# Nanobody mutants against a CsbD-like protein

The target is a CsbD-like domain-containing protein from Nitrosomonadales.

Target sequence: MNWDHIENNWDDFKGKIKQNWTEISDQQLEMVAGKRDRFARVIQRTYHIGPSEAELQLSDWQNSQINIDGHFYARSPLLHKHF

Starting nanobody: EVQLLESGGGLVQPGGSLRLSCAASGRTSSAKVMGWFRQAPGKGREFVATIRKYGDSTYYGDSVKGRFTISRDNSKNTAYLQMNSLRAEDTAVYYCAAARGYYRLDAGPEAYNYWGQGTQVTVSS

Folding the sequences together gives this model.
Amino acid sequence: MNWDHIENNWDDFKGKIKQNWTEISDQQLEMVAGKRDRFARVIQRTYHIGPSEAELQLSDWQNSQINIDGHFYARSPLLHKHF
Amino acid sequence: EVQLLESGGGLVQPGGSLRLSCAASGRTSSAKVMGWFRQAPGKGREFVATIRKYGDSTYYGDSVKGRFTISRDNSKNTAYLQMNSLRAEDTAVYYCAAARGYYRLDAGPEAYNYWGQGTQVTVSS
Repeated sequence: MNWDHIENNWDDFKGKIKQNWTEISDQQLEMVAGKRDRFARVIQRTYHIGPSEAELQLSDWQNSQINIDGHFYARSPLLHKHF
Repeated sequence: EVQLLESGGGLVQPGGSLRLSCAASGRTSSAKVMGWFRQAPGKGREFVATIRKYGDSTYYGDSVKGRFTISRDNSKNTAYLQMNSLRAEDTAVYYCAAARGYYRLDAGPEAYNYWGQGTQVTVSS
């Protein structure tokens, strides 16, 4: 999913974010205000991890987001259907 | 419903080694954190080790640090616990656990959404 969509609809994503990163507070999400670089830094600080690990977590989450408007899904069920 | 399957438990002499495996399937195959807890008779559930899905973020309980190693193979959705230099006080039922979201690595059992049935490890001469 495109980050511009996430940023423009930030309040809609806060609940899904808290399910994936349970230690991130509502106050931190307000300070992030949909900015990807700010969110990556909050992940690093909250979980005491480096930029590379935080980026892997963030990219994995971003690619798993389903858009009801018919945007491309970054899911992997097709990658497993031949096993 | 069982989505975590432990194996590798058994009887071993002091100083010996065992390797536990925990295979995740269904809803647990995408777990963000996997870990091991243990429970000896008459005691509460004790934290052993935990590992995140990405990177080398691991954490160990003080009683096992330096002797146990947790690892994870994401292509097989499996976590492993290599237990070396086993002692009688390591005797317990070992439980695999999984969390859907990221937690602090030292989080207690309440942070984990899914649990295996347990595998017995007995260290006795």

Numbering runs sequentially along each chain, not by an antibody scheme. All structures are predicted, and each outcome comes from scoring a modelled interface rather than from measurement.

The nanobody engages through two loops. In CDR2, Arg52 rests on target Tyr47 and hydrogen-bonds to its backbone. Tyr54 lies against target Leu56 and Asp60, hydrogen-bonding to the latter, while Ser57 hydrogen-bonds to target Glu53.

In CDR3, Tyr102 packs among target Asn20, Trp21, Tyr47 and Gln57. Its backbone pairs with those of Asn20 and Thr22, with further backbone-mediated hydrogen bonds to Thr22 and Tyr47. Tyr103 touches target Thr22, and Arg104 touches target Glu23. This design is the first baseline.

## S57N and Y102S

This mutant scores far below the baseline and has no reliable predicted pose. Serine cannot fill the space Tyr102 occupies beside target Trp21, and asparagine may disturb the bond to Glu53. Either mutation could be responsible.

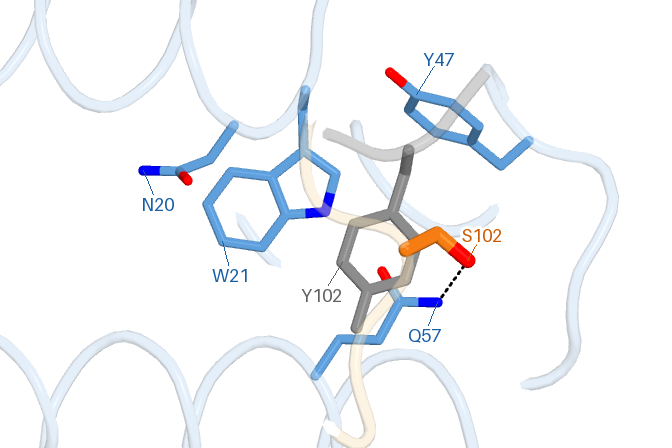
Y102S beside target Asn20, Trp21, Tyr47 and Gln57, with the old side chain gray, the new one orange and target residues blue. Throughout, dashed lines are the polar contacts of just the one model drawn; some don't hold up in repeat predictions, and the text doesn't count them.

## R52G and Y102V

The pair also scores far below the baseline, with its placement uncertain. Glycine removes the side chain that meets target Tyr47, and valine, though hydrophobic, probably lacks the reach of Tyr102.

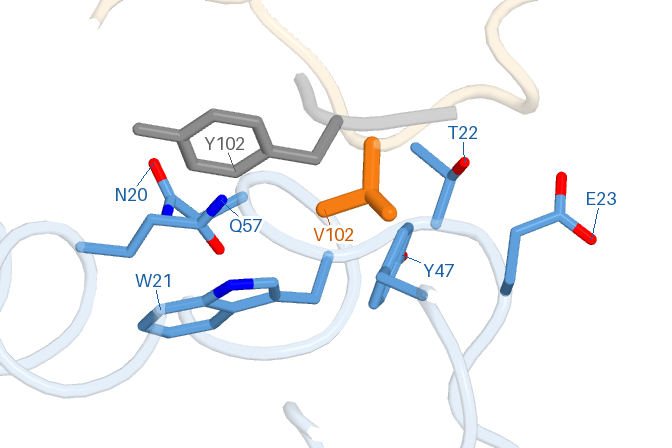
Y102V laid onto the baseline pose, near target Asn20, Trp21 and Tyr47.

## R52M and Y54V

With these CDR2 mutations the design scores below the baseline and finds no dependable pose. Neither new side chain can reproduce the hydrogen bonds to target Tyr47 and Asp60, and valine offers less packing surface.

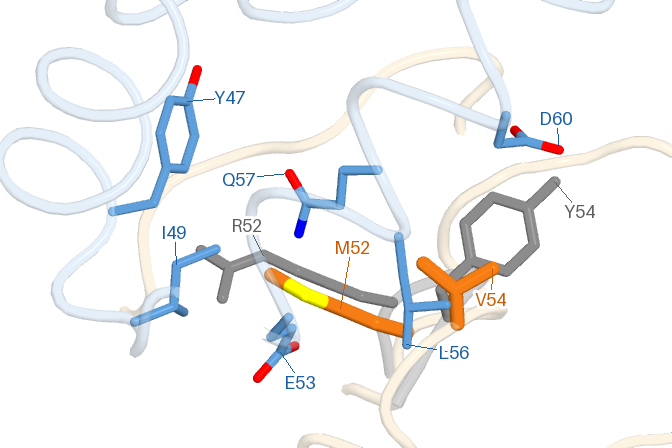
R52M and Y54V near target Tyr47, Leu56 and Asp60.

## Y54N

This mutant scores below the baseline, and its docking is unresolved. Asparagine can donate hydrogen bonds, but being short and polar it may be a poor substitute for the ring against target Leu56 and Asp60.

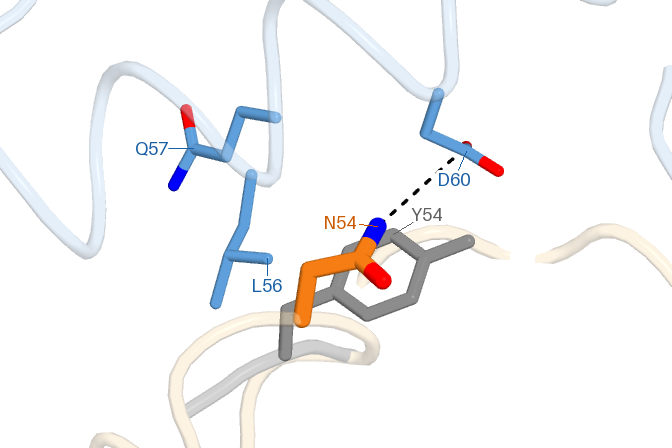
Y54N beside target Leu56, Gln57 and Asp60.

## R52M and Y102F

The combination scores far below the baseline, without a trustworthy pose. Phenylalanine keeps the ring of Tyr102 and drops only its hydroxyl. That group may matter, but Arg52's bond to target Tyr47 is also at stake, so the cause is not isolated.

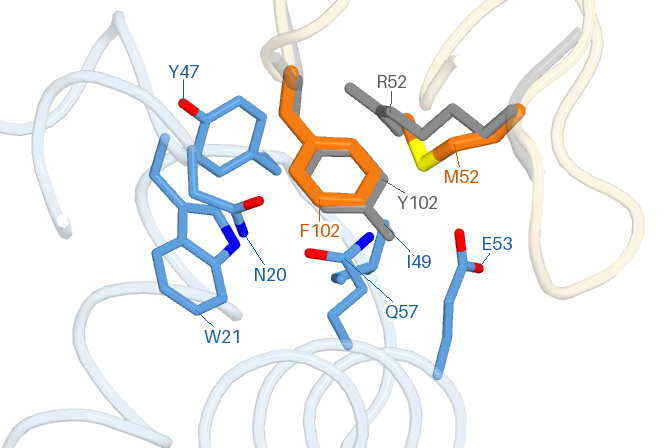
R52M and Y102F laid onto the baseline pose, near target Trp21, Tyr47 and Glu53.

## K32L and K53R

Together these score far below the baseline and leave the pose uncertain. Lys32 in CDR1 only grazes target Asn20 and Asp60, and Lys53 in CDR2 grazes Asp60. Such light contacts explain little, although leucine does remove a positive charge near that aspartate.

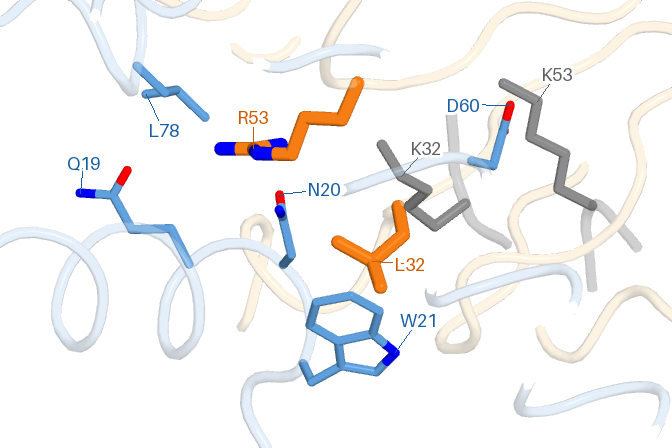
K32L and K53R near target Asn20 and Asp60.

## Y54R

Arginine here scores below the baseline, with no settled pose. It could in principle pair with target Asp60, but charge apparently does not make up for the tyrosine's packing on Leu56 and Asp60.

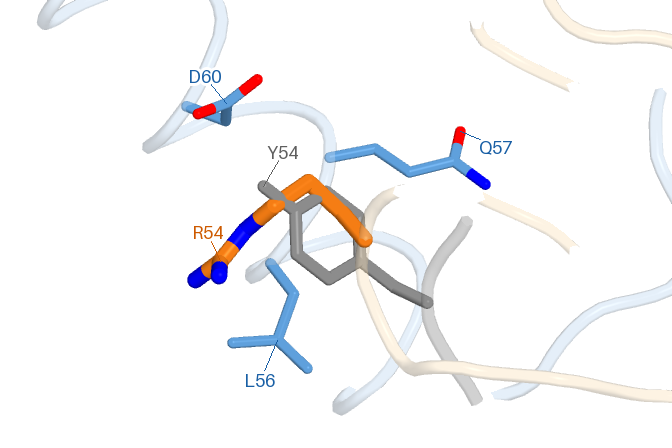
Y54R beside target Leu56, Gln57 and Asp60.

## R52G and Y102H

This mutant scores far below the baseline and cannot be placed reliably. Histidine offers a smaller, more polar ring than Tyr102, while glycine gives up Arg52's grip on target Tyr47. Their effects cannot be separated.

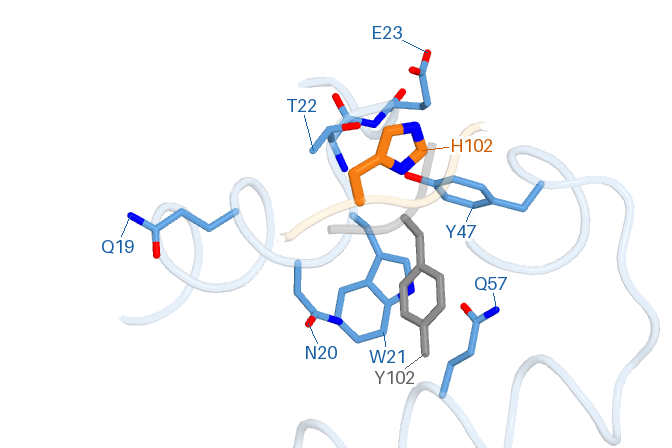
Y102H laid onto the baseline pose, near target Asn20, Trp21 and Tyr47.

## S57H

Histidine scores below the baseline, again without a credible pose. Ser57 hydrogen-bonds to target Glu53, and a bulkier ring may not fit the same geometry.

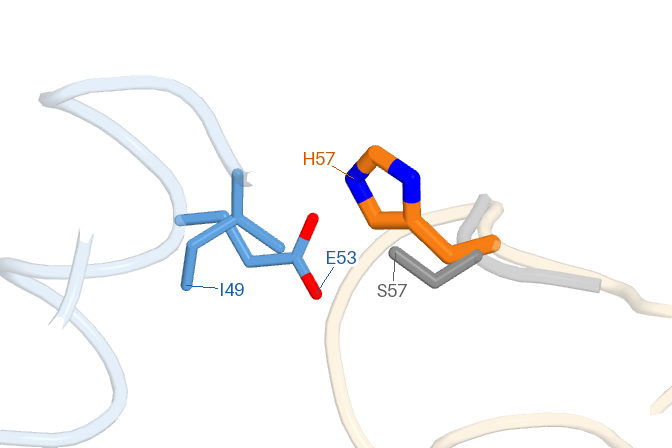
S57H laid onto the baseline pose, near target Ile49 and Glu53.

## R52Y and Y54L

This pair scores above the baseline and replaces it. Tyr52 packs against target Ile49, where Arg52 met Tyr47, and Leu54 lies against Gln57 and Asp60. Two hydrogen bonds disappear, but Ser57 gains a backbone-mediated one to target Glu53, and Arg104 now reaches target Tyr47. Better packing plausibly outweighs the lost bonds, though neither mutation can be credited alone.

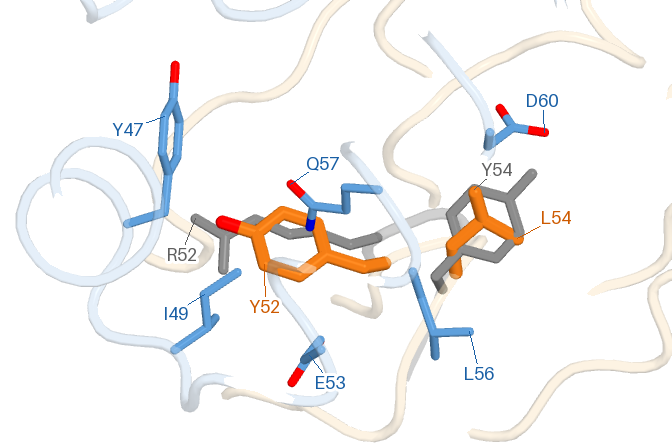
R52Y and Y54L near target Ile49, Gln57 and Asp60.

## Y102K

On its own, this mutation scores far below the new baseline and leaves no reliable pose. A flexible, charged lysine probably cannot replace a flat ring beside target Trp21 and Tyr47. The result suggests that losing Tyr102 also contributes to the earlier double mutants' declines.

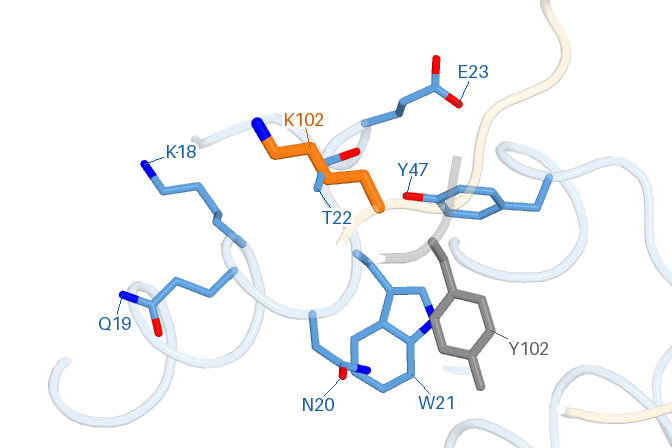
Y102K laid onto the baseline pose, near target Asn20, Trp21 and Tyr47.

## R104K

Lysine scores above the baseline and is carried forward. It keeps the positive charge, the packing on target Glu23 and the backbone-mediated hydrogen bond to it, but loses arginine's packing on Tyr47 and His48. The contacts do not explain the gain.

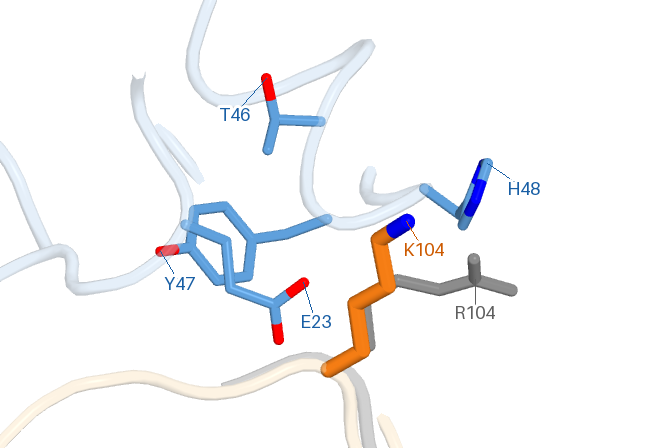
R104K beside target Glu23, Tyr47 and His48.

## G55S and Y103I

The mutant scores above the baseline, and both mutations are kept. Gly55 only brushes target Glu53 and Leu56, whereas Ser55 hydrogen-bonds to Glu53. Ile103 gives up the tyrosine's packing on target Thr22 and makes only light contact.

Meanwhile Tyr52 trades target Ile49 for Glu53, Lys104 picks up target Tyr47 and His48, and Ser57 loses its backbone-mediated bond to Glu53. The new hydroxyl is a plausible contributor, but is not tested alone.

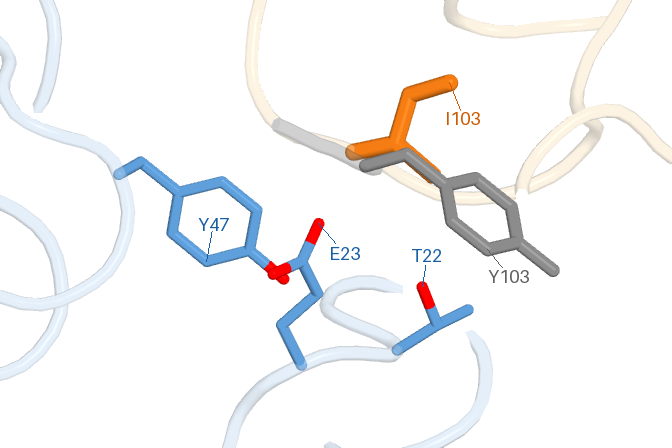
Y103I near target Thr22, Glu23 and Tyr47.

## G101A and I103F

These CDR3 mutations score far below the baseline. Ala101 presses on target Asn20, which glycine only skims, while Phe103 touches Thr22, Glu23 and Tyr47 as lightly as isoleucine does. No lost contact accounts for the drop; the added bulk may strain the loop around Tyr102.

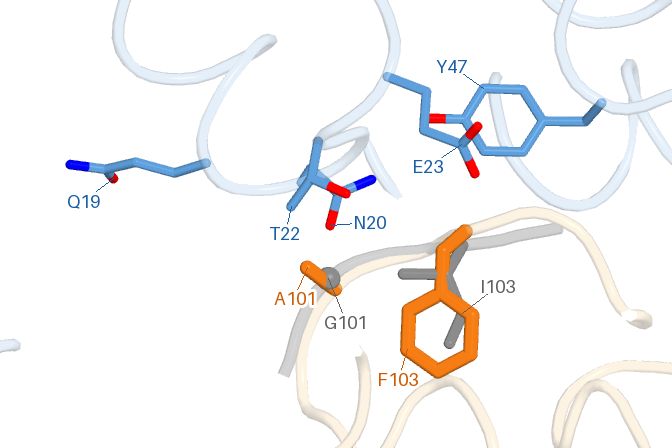
G101A and I103F near target Asn20, Thr22 and Tyr47.

## Y52G and Y102R

This design scores far below the baseline, and its pose shifts. Gly52 retains little of the packing on target Glu53. Arg102 hydrogen-bonds to target Asn20 and Gln57 and packs on Trp21 and Gln57, but loses the backbone pairing and the Tyr47 contacts.

Lys53 and Leu54 gain backbone-mediated bonds to target Glu53, and Leu54 moves from Asp60 to target Ser52. Ser55 and Lys104 lose their hydrogen bonds to Glu53 and Glu23. The new contacts apparently cannot compensate for the original arrangement.

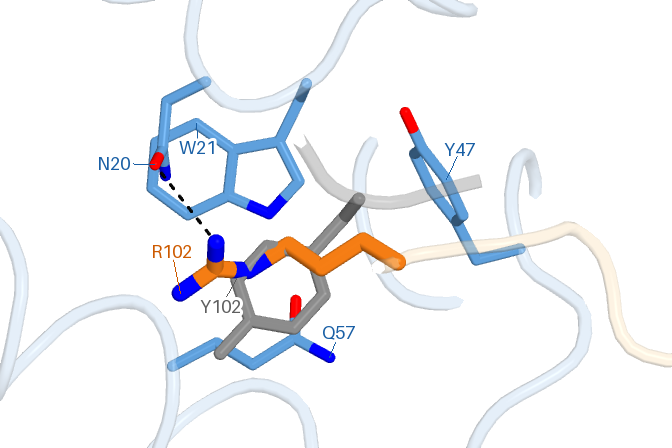
Y102R among target Asn20, Trp21, Tyr47 and Gln57.

## S55R and Y102S

The mutant scores far below the baseline, with no dependable pose. Arginine replaces the small hydroxyl side chain bonded to target Glu53, and serine again removes the ring beside Trp21. The latter probably suffices, though neither is isolated here.

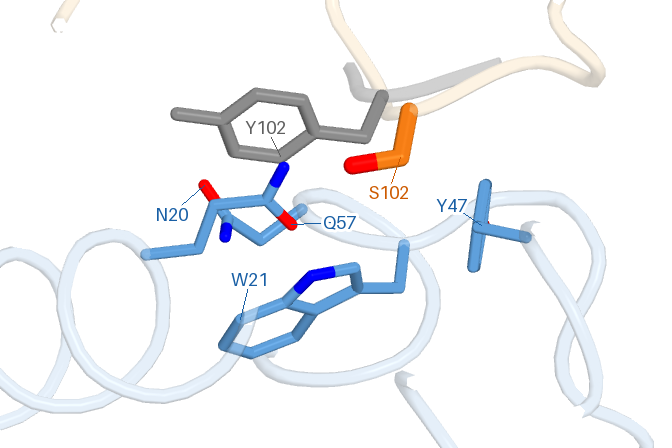
Y102S laid onto the baseline pose, near target Asn20, Trp21, Tyr47 and Gln57.

## The final design

The best design carries R52Y, Y54L, G55S, Y103I and R104K. It scores far above the start, with a confidently predicted interface.

Final sequence: EVQLLESGGGLVQPGGSLRLSCAASGRTSSAKVMGWFRQAPGKGREFVATIYKLSDSTYYGDSVKGRFTISRDNSKNTAYLQMNSLRAEDTAVYYCAAARGYIKLDAGPEAYNYWGQGTQVTVSS

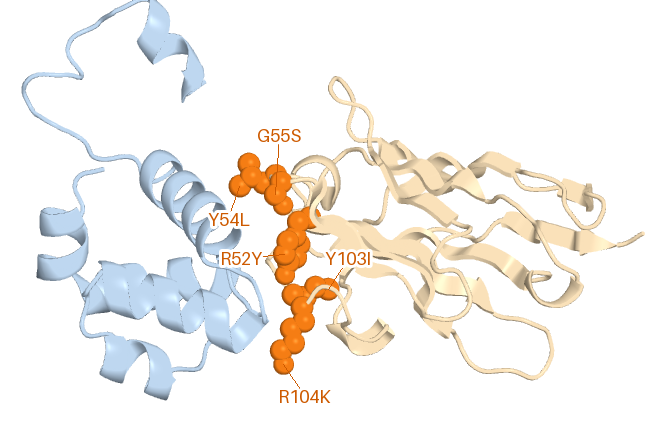
The final complex, with the target pale blue, the nanobody pale orange and the mutated side chains as orange spheres.

## What the target wants

The predictions favor tyrosine at binder position 102, packed among target Asn20, Trp21, Tyr47 and Gln57, with its backbone paired to Asn20 and Thr22. Every mutant lacking it scores far lower, although only Y102K tests the position alone.

In CDR2, the favored combination is Tyr52 against target Glu53, Leu54 against Leu56 and Asp60, and small hydroxyl side chains at 55 and 57 bonding to Glu53. Binder Lys32 and Lys104 form modelled salt bridges with target Asp60 and Glu23, and Lys104 also packs on Tyr47 and His48.

The predictions disfavor asparagine or arginine at 54, histidine at 57, and the paired mutations K32L with K53R and G101A with I103F. Added contacts seem to count for little unless the fit around Tyr102 is preserved.